The target is a DUF1292 domain-containing protein from the Terrabacteria group.

Target sequence: MEENTMNDKEIYDAILNDDNLENITMTDDDGHQFEMAQIGTMPMHDVVYGILELLKIDGRDVTEEEAGLVMLELDCDDETGEIYVTTVDEDDIFDEVIEAFNALPED

Starting nanobody, numbered sequentially along its chain: EVQLVESGGGLVQPGRSLTLSCAASGFINRLDGMGWYRQAPGKQRELVAAIGARSTHYIDSVRGRFTISRDNAKNSIYLQMNSLRPEDTALYYCARTKDNSWGTSAVDYWGQGTQVTVSS

This is the structural model for those sequences.
Amino acid sequence: MEENTMNDKEIYDAILNDDNLENITMTDDDGHQFEMAQIGTMPMHDVVYGILELLKIDGRDVTEEEAGLVMLELDCDDETGEIYVTTVDEDDIFDEVIEAFNALPED
Amino acid sequence: EVQLVESGGGLVQPGRSLTLSCAASGFINRLDGMGWYRQAPGKQRELVAAIGARSTHYIDSVRGRFTISRDNAKNSIYLQMNSLRPEDTALYYCARTKDNSWGTSAVDYWGQGTQVTVSS
């Protein structure tokens, strides 16, 4: 099985260290591939959240039931230097970050 | 609270073009999705086109003929409808969805609709 998606370091760098706003690609534990467009970031809770729009699953455009935002928590372990990218699944955290992001001035 | 007001509907001949506009009153966040939906008599309301922060989506029957666009400075979205067909006849609704979704169940504000009739 060929993997054409980004690893955690590549995702972290694309979101935090690069201004290109390239699409983010990742693979879940079941082998499904996701393609997402970057919308923005929100530093909060001592991590940075990436806010993205889901575009494709396994190379096909998402359905209306699949459409929406994806939120990634981006963290770097200070002791090991390891990068962690995880999906934010908890509704309370997701909603809190969205509310904070929407309160930012767009200028 | 958001109010959505559609305009630009009318009676047109097949093959012609029409531009729909939707002006929003109230605040629309950059993370909100916006879209055009339509309902023909006796049918369920269906998505036509959606626009998110970074993407657009069209149902197959309108792809290549309709173009959705968004002007955040004017708090408005548009639907350019080219090569209109009789089956495009419907009441067209502007809608807002939260969190960049575009499914009908995600809609939290609907406009009143503007009628498009495509007939000889």
């Amino acid at each position: 099985m060929e993997e054409n998606t980004m690893n955690d370091k590549e995702i972290y760098d694309a979101i935090l260290n690069d201004d290109n706003l390239e699409n983010i690609t990742m693979t879940d534990d079941d082998g499904h591939q996701f393609e997402m467009a970057q919308i923005g970031t929100m530093p909060m809770h001592d991590v940075v959240y990436g806010i993205l729009e889901l575009l494709k699953i396994d190379g096909r455009d998402v359905t209306e039931e699949e459409a929406g935002l994806v939120m990634l928590e981006l963290d770097c372990d200070d002791e090991t230097g390891e990068i962690y990218v995880t999906t934010v699944d908890e509704d309370d955290i997701f909603d809190e970050v969205i509310e904070a992001f929407n309160a930012l001035p767009e200028d | 609270e958001v109010q959505l007001v559609e305009s630009g509907g009318g009676l047109v001949q097949p093959g012609r073009s029409l531009t729909l506009s939707c002006a929003a009153s109230g605040f629309i966040n950059r993370l909100d999705g916006m879209g055009w939906y339509r309902q023909a008599p006796g049918k369920q309301r269906e998505l036509v086109a959606a626009i998110g922060a970074r993407s657009t989506h069209y149902i197959d029957s309108v792809r290549g003929r309709f173009t959705i666009s968004r002007d955040n400075a004017k708090n408005s979205i548009y639907l350019q409808m080219n090569s209109l067909r009789p089956e495009d006849t419907a009441l067209y609704y502007c809608a807002r969805t939260k969190d960049n979704s575009w499914g009908t169940s995600a809609v939290d504000y609907w406009g009143q609709g503007t009628q498009v009739t495509v007939s000889s």

Nothing here is measured; all structures and effects on binding are computed predictions.

Trial 1 combines S55K in CDR2 with D99S and N100G in CDR3. Binder S55 and N100 hydrogen-bond to target E53, while D99 and N100 rest against target L69. Relative to the starting design, our first reference, these mutations make a much poorer predicted binder. The variant cannot be placed reliably on the target, so the loss of E53's partners is only a possible cause.

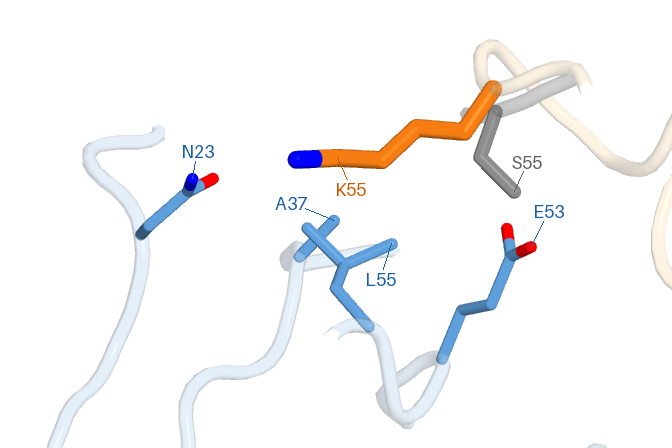
S55K laid onto the earlier pose, with the old side chain gray, the new one orange, and target A37, E53 and L55 blue. The close-ups each come from a single predicted structure, whose polar contacts are dashed; a bond that most other predictions lack is treated as absent in the text.

Trial 2 makes L31F, S101V and T104R. Binder L31, in CDR1, sits among the hydrophobic target residues I39, L69, I98 and F101; the other two only graze the surface around target E64. Prediction places the variant below the reference. Its pose is uncertain. A rigid ring may fit this patch less well than leucine, but the mutations cannot be separated.

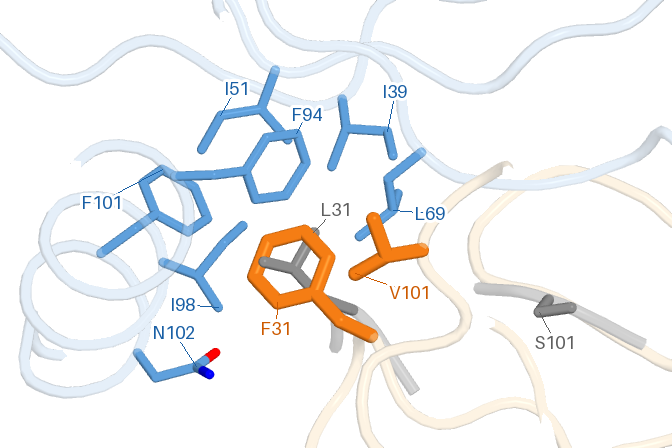
L31F and S101V, with target I39, L69, I98 and F101.

Trial 3 pairs R54F with S101Y. Binder R54 touches target A37 and hydrogen-bonds with Q38 and E53, whereas S101 is peripheral. Should the binder carry both mutations, its affinity is expected to fall. No dependable pose emerges to show which aromatic ring is unwelcome.

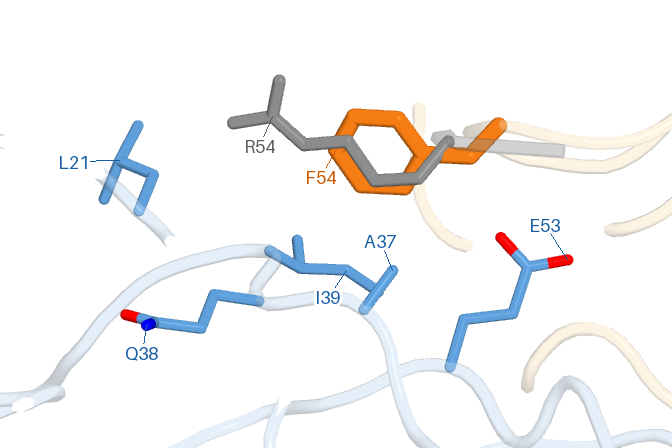
R54F beside target A37, Q38, I39 and E53.

Trial 4 makes N29S and S101R. Binder N29 leans on target N102, and S101 brushes target E64, A67 and G68. Compared with the reference, this is a better predicted binder, and both mutations are carried forward. S29 hydrogen-bonds to target N102, and binder F27 settles against the same residue, although binder N100 loses its bond to target E53. R101 makes little contact. The short hydroxyl side chain plausibly suits the target's amide, but added positive charge near an acidic target could also help.

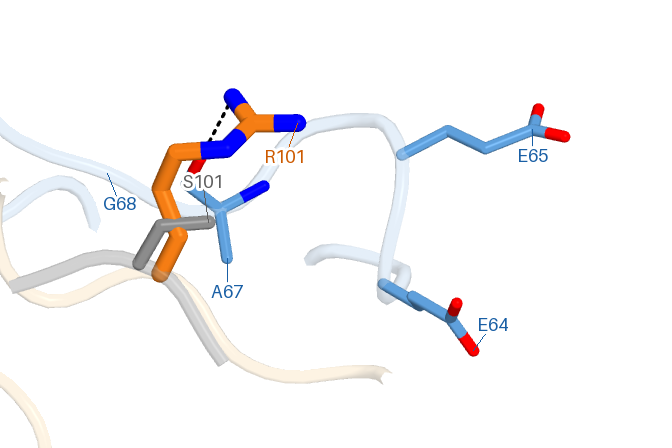
S101R near target E64, E65, A67 and G68.

Trial 5 introduces R30Y, G52S and R101L. Binder R30 lies against target F101, G52 skims target E53, and R101 skims target A67 and G68. The calculation puts this variant far below the reference. There is no trustworthy pose, though removing two arginines may weaken attraction to the negatively charged target.

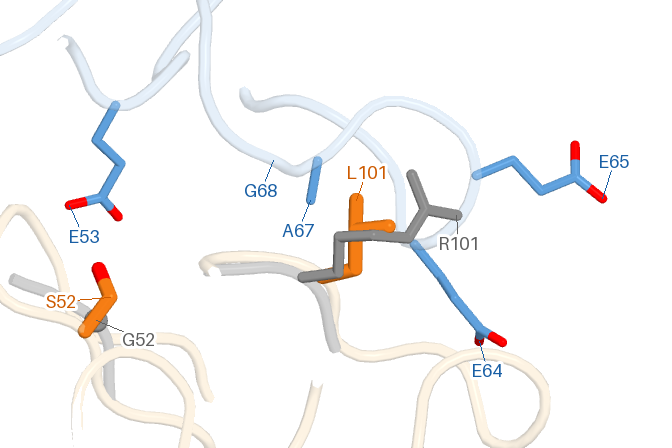
R101L and G52S laid onto the earlier pose, with target E53, E64, A67 and G68.

Trial 6 changes CDR1 with F27L and R30F. The old side chains contact target N102 and F101, respectively. With these mutations, predicted affinity falls. L27 finds no stable partner, and F30 lies on target I39 instead of F101. Both positions thus let go of the same target helix, which may explain the decline.

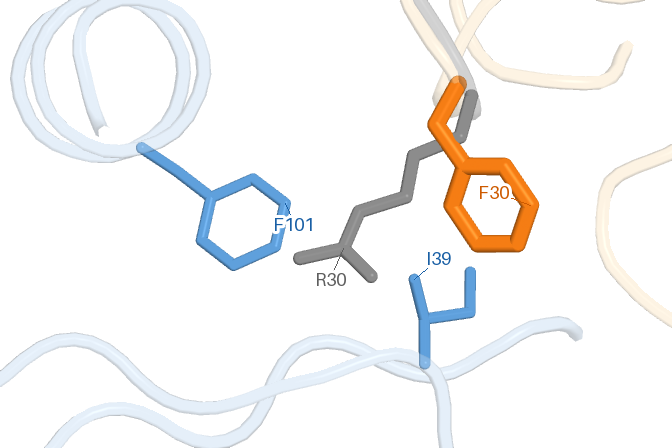
R30F with target I39 and F101.

Trial 7 combines S29T and W102L. Binder S29 hydrogen-bonds to target N102, and binder W102 covers target V62, E64 and A67. The pair makes a poorer modelled binder than the reference. T29 touches N102 without the hydrogen bond, the smaller L102 no longer reaches V62, and binder D99 leaves target L69. Contacts gained elsewhere, including a bond from binder N100 to target E53, apparently do not compensate.

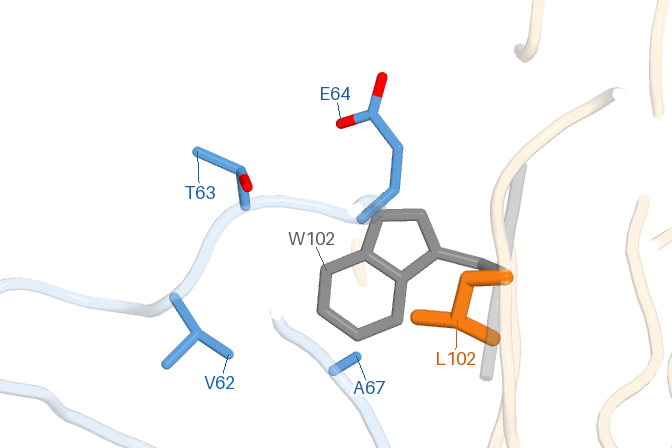
W102L beside target V62, T63, E64 and A67.

Trial 8 makes R30V, R54Y and D99F. Binder R30 contacts target F101, R54 engages target A37, Q38 and E53, and D99 pairs backbones with target L69. Prediction ranks the variant well below the reference. Yet Y54 and F99 keep the old contacts and add hydrophobic ones, while V30 moves to target I39. Losing the arginine at 30 may matter, but the contacts do not explain so large a drop.

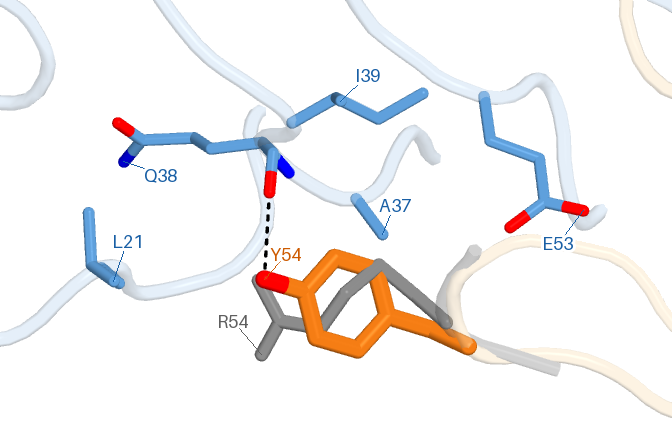
R54Y alongside target A37, Q38, I39 and E53.

Trial 9 makes F27Y, R54K and D99V. Binder F27 rests on target N102, R54 lies by target A37, Q38 and E53, and D99 sits against target L69. With all three, affinity is expected to rise, and this variant becomes the reference. Y27 hardly reaches N102, K54 trades the Q38 bond for contact with target I39, and V99 stays on L69 without the backbone bond. Valine plausibly suits that nonpolar neighbour better than a carboxylate, though no mutation is isolated.

The pose also shifts, giving CDR3 new partners. Binder N100 now pairs backbones with target L69, binder R101 forms a salt bridge with target D91, and binder W102 leaves target E64 and touches F34. In CDR1, R30 reaches target E106.

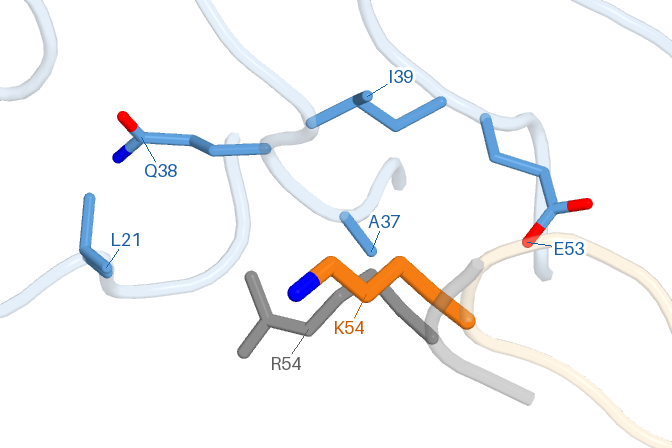
R54K with target A37, Q38, I39 and E53.

Trial 10 combines R30K, S55Q and S105Y. Binder R30 lies on target F101 and forms a salt bridge with E106. S55 bonds to target E53 through both backbone and side chain, and S105 grazes target A67 and G68. Relative to the reference, the result is a far poorer predicted binder. Its pose is unresolved. Glutamine may be too long to reproduce serine's bonding, but either companion mutation could be responsible.

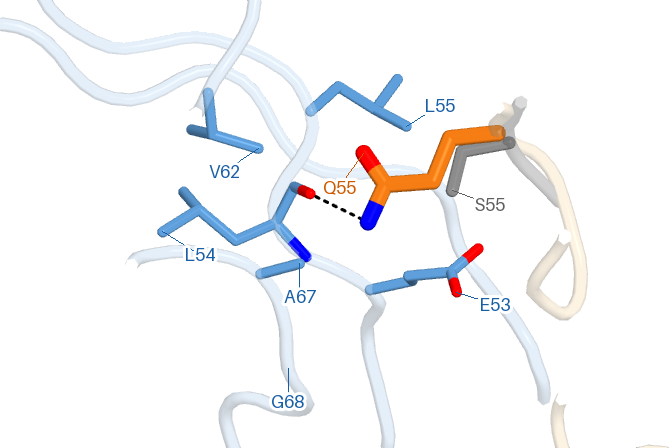
S55Q near target E53, L54, L55 and V62.

Trial 11 pairs R30K with G103A. Binder R30 again starts on target F101 and E106, while G103 makes backbone hydrogen bonds with target E66 and A67. The computed ranking places the pair far below the reference. K30 keeps F101 but loses the salt bridge, and A103 merely brushes target E64. The CDR3 links from N100, R101 and W102 to target L69, D91 and F34 also disappear. Lysine's shorter reach and a methyl group that disturbs the loop may both contribute.

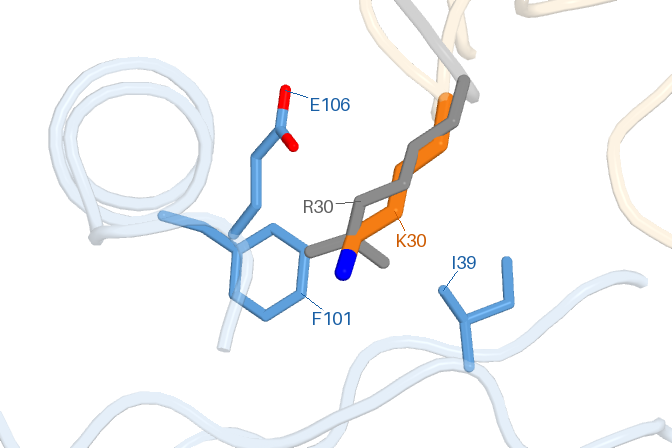
R30K with target I39, F101 and E106.

Trial 12 tests K54G alone. Binder K54 lies against target A37 and I39, and its backbone bonds to target E53. Should the binder carry glycine here, its predicted affinity drops. The backbone bond survives, but the side-chain packing goes, and binder L31 loses target I39 too. Lysine's hydrocarbon stem probably serves as a cover for this nonpolar stretch of strand.

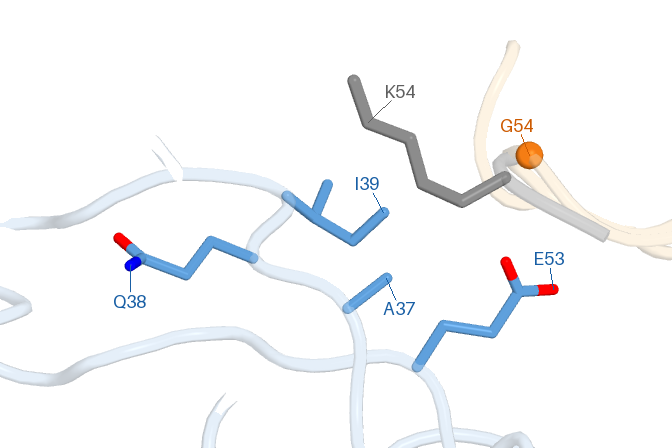
K54G beside target A37, Q38, I39 and E53.

Trial 13 tests G103N, at the binder glycine whose backbone bonds to target E66 and A67. The mutation yields a poorer predicted binder than the reference. N103 loses those bonds and only skims target E65 and A67. Since alanine loses them as well, the loop probably needs a close approach or a backbone shape that is easiest with no side chain.

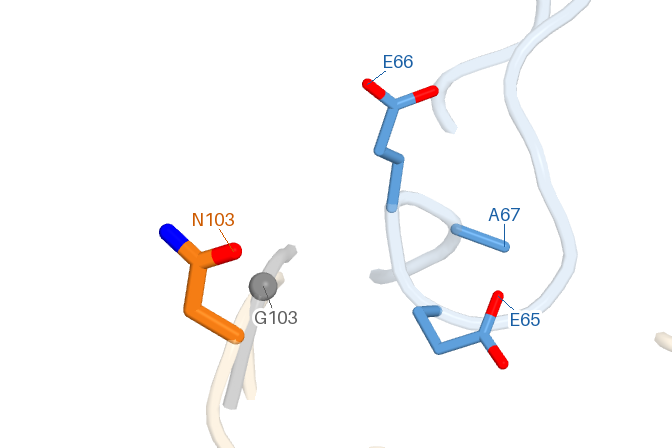
G103N with target E65, E66 and A67.

Trial 14 makes S29R, replacing the binder serine that hydrogen-bonds to target N102. Modelling places it below the reference. Arginine touches N102 without bonding to it, as asparagine and threonine do at this position. A well-placed hydrogen bond seems to be worth more here than extra positive charge.

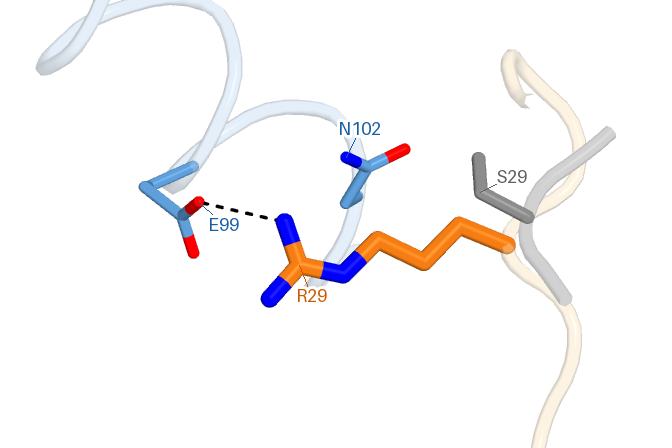
S29R near target E99 and N102.

Trial 15 makes G52K in CDR2, where the binder's glycine has only glancing contact with target E53. With lysine here, predicted affinity rises, and the mutation joins the reference. K52 lies along target E64 and A67, forming a salt bridge with E64 and a hydrogen bond to its backbone. Binder H57 also gains contact with E64, and binder N100 replaces G103 in bonding to the A67 backbone. The likely benefit is that a long side chain fills unused space and delivers its charge to an acidic partner.

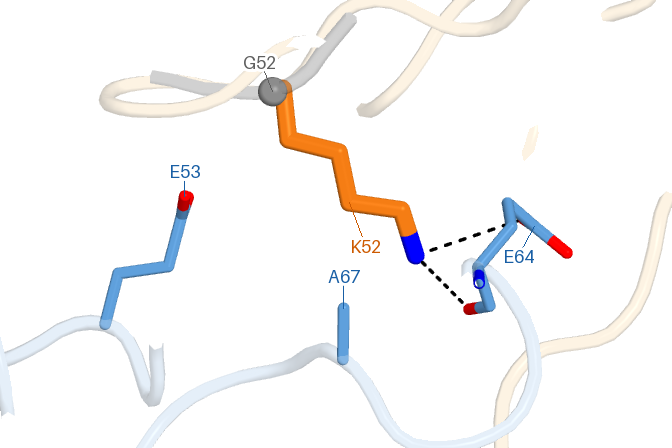
G52K with target E53, E64 and A67.

Trial 16 combines L31I, H57Y and W102Y. Binder L31 contacts target I39, I98 and F101; H57 contacts target V62 and E64; and W102 nestles among target F34, L54, G68 and V70. Against the reference, these mutations make a much poorer predicted binder. No reliable pose is available to apportion the loss. Each exchange is fairly conservative, which suggests that exact shape matters at one or more of these sites.

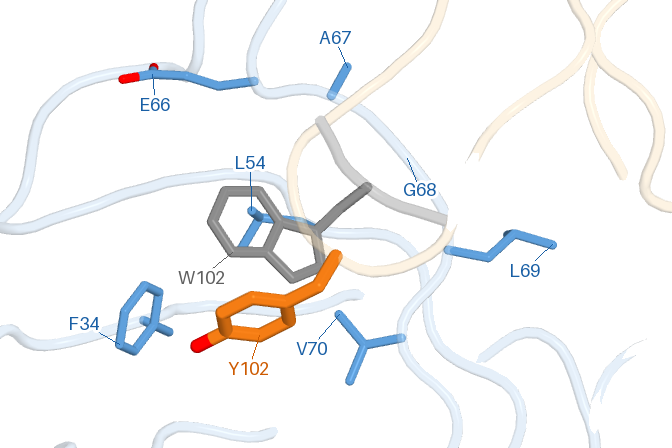
W102Y among target F34, L54, G68 and V70.

Trial 17 tests R101P. Binder R101 forms a salt bridge with target D91, bonds to the backbone of target V88, and lies against D89 and F94. Prediction puts the variant below the reference. Proline retains only the F94 contact, and neighbouring binder N100 loses its bond to target A67. The missing polar interactions probably account for the decline, perhaps together with proline's constraint on the loop.

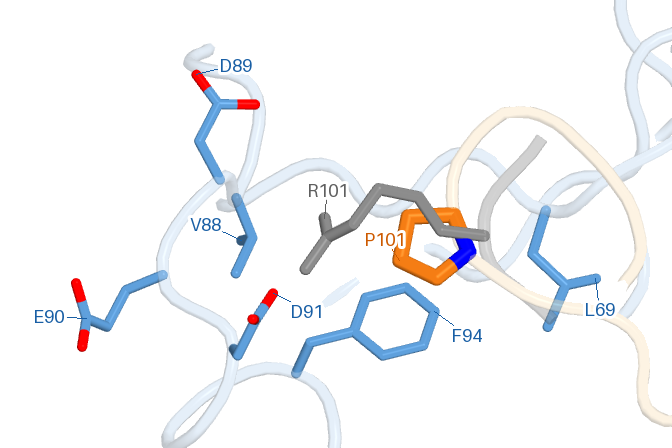
R101P beside target V88, D89, D91 and F94.

The best design overall is that of trial 15, which carries F27Y, N29S, G52K, R54K, D99V and S101R. It is predicted to bind far better than the start, and its interface is modelled with confidence.

Final sequence: EVQLVESGGGLVQPGRSLTLSCAASGYISRLDGMGWYRQAPGKQRELVAAIKAKSTHYIDSVRGRFTISRDNAKNSIYLQMNSLRPEDTALYYCARTKVNRWGTSAVDYWGQGTQVTVSS

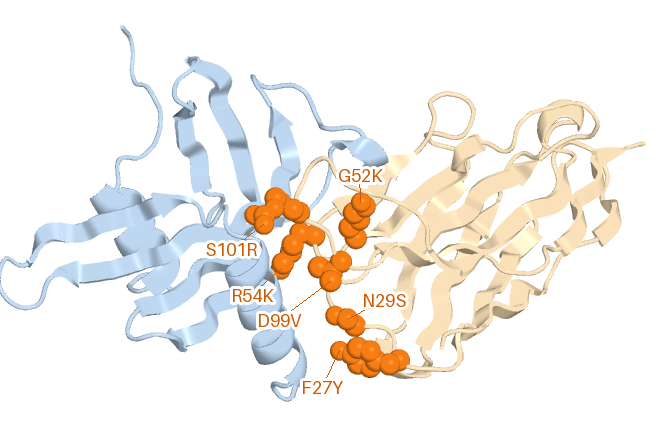
The final complex, with the target pale blue, the binder pale orange, and side chains that differ from the start as orange spheres.

For this target, the predictions favor positive side chains that reach specific acidic partners: binder K52 at target E64, R101 at target D91, and R30 near target E106. Single mutations support the first two, while the case for R30 rests on combinations. They also favor close nonpolar packing, with binder L31 on target I39, I98 and F101, the stem of K54 on target A37 and I39, V99 on target L69, and W102 among target F34, L54 and V70. Small binder residues supply hydrogen bonds: S29 to target N102, S55 to target E53, and the G103 backbone to target E66.

The predictions disfavor arginine at binder position 29, glycine at 54, proline at 101, and the side chains tried at 103. Combinations that replace binder R30, L31, S55 or W102 all fare worse too, so these are best kept, and added aromatic bulk should not be assumed to help.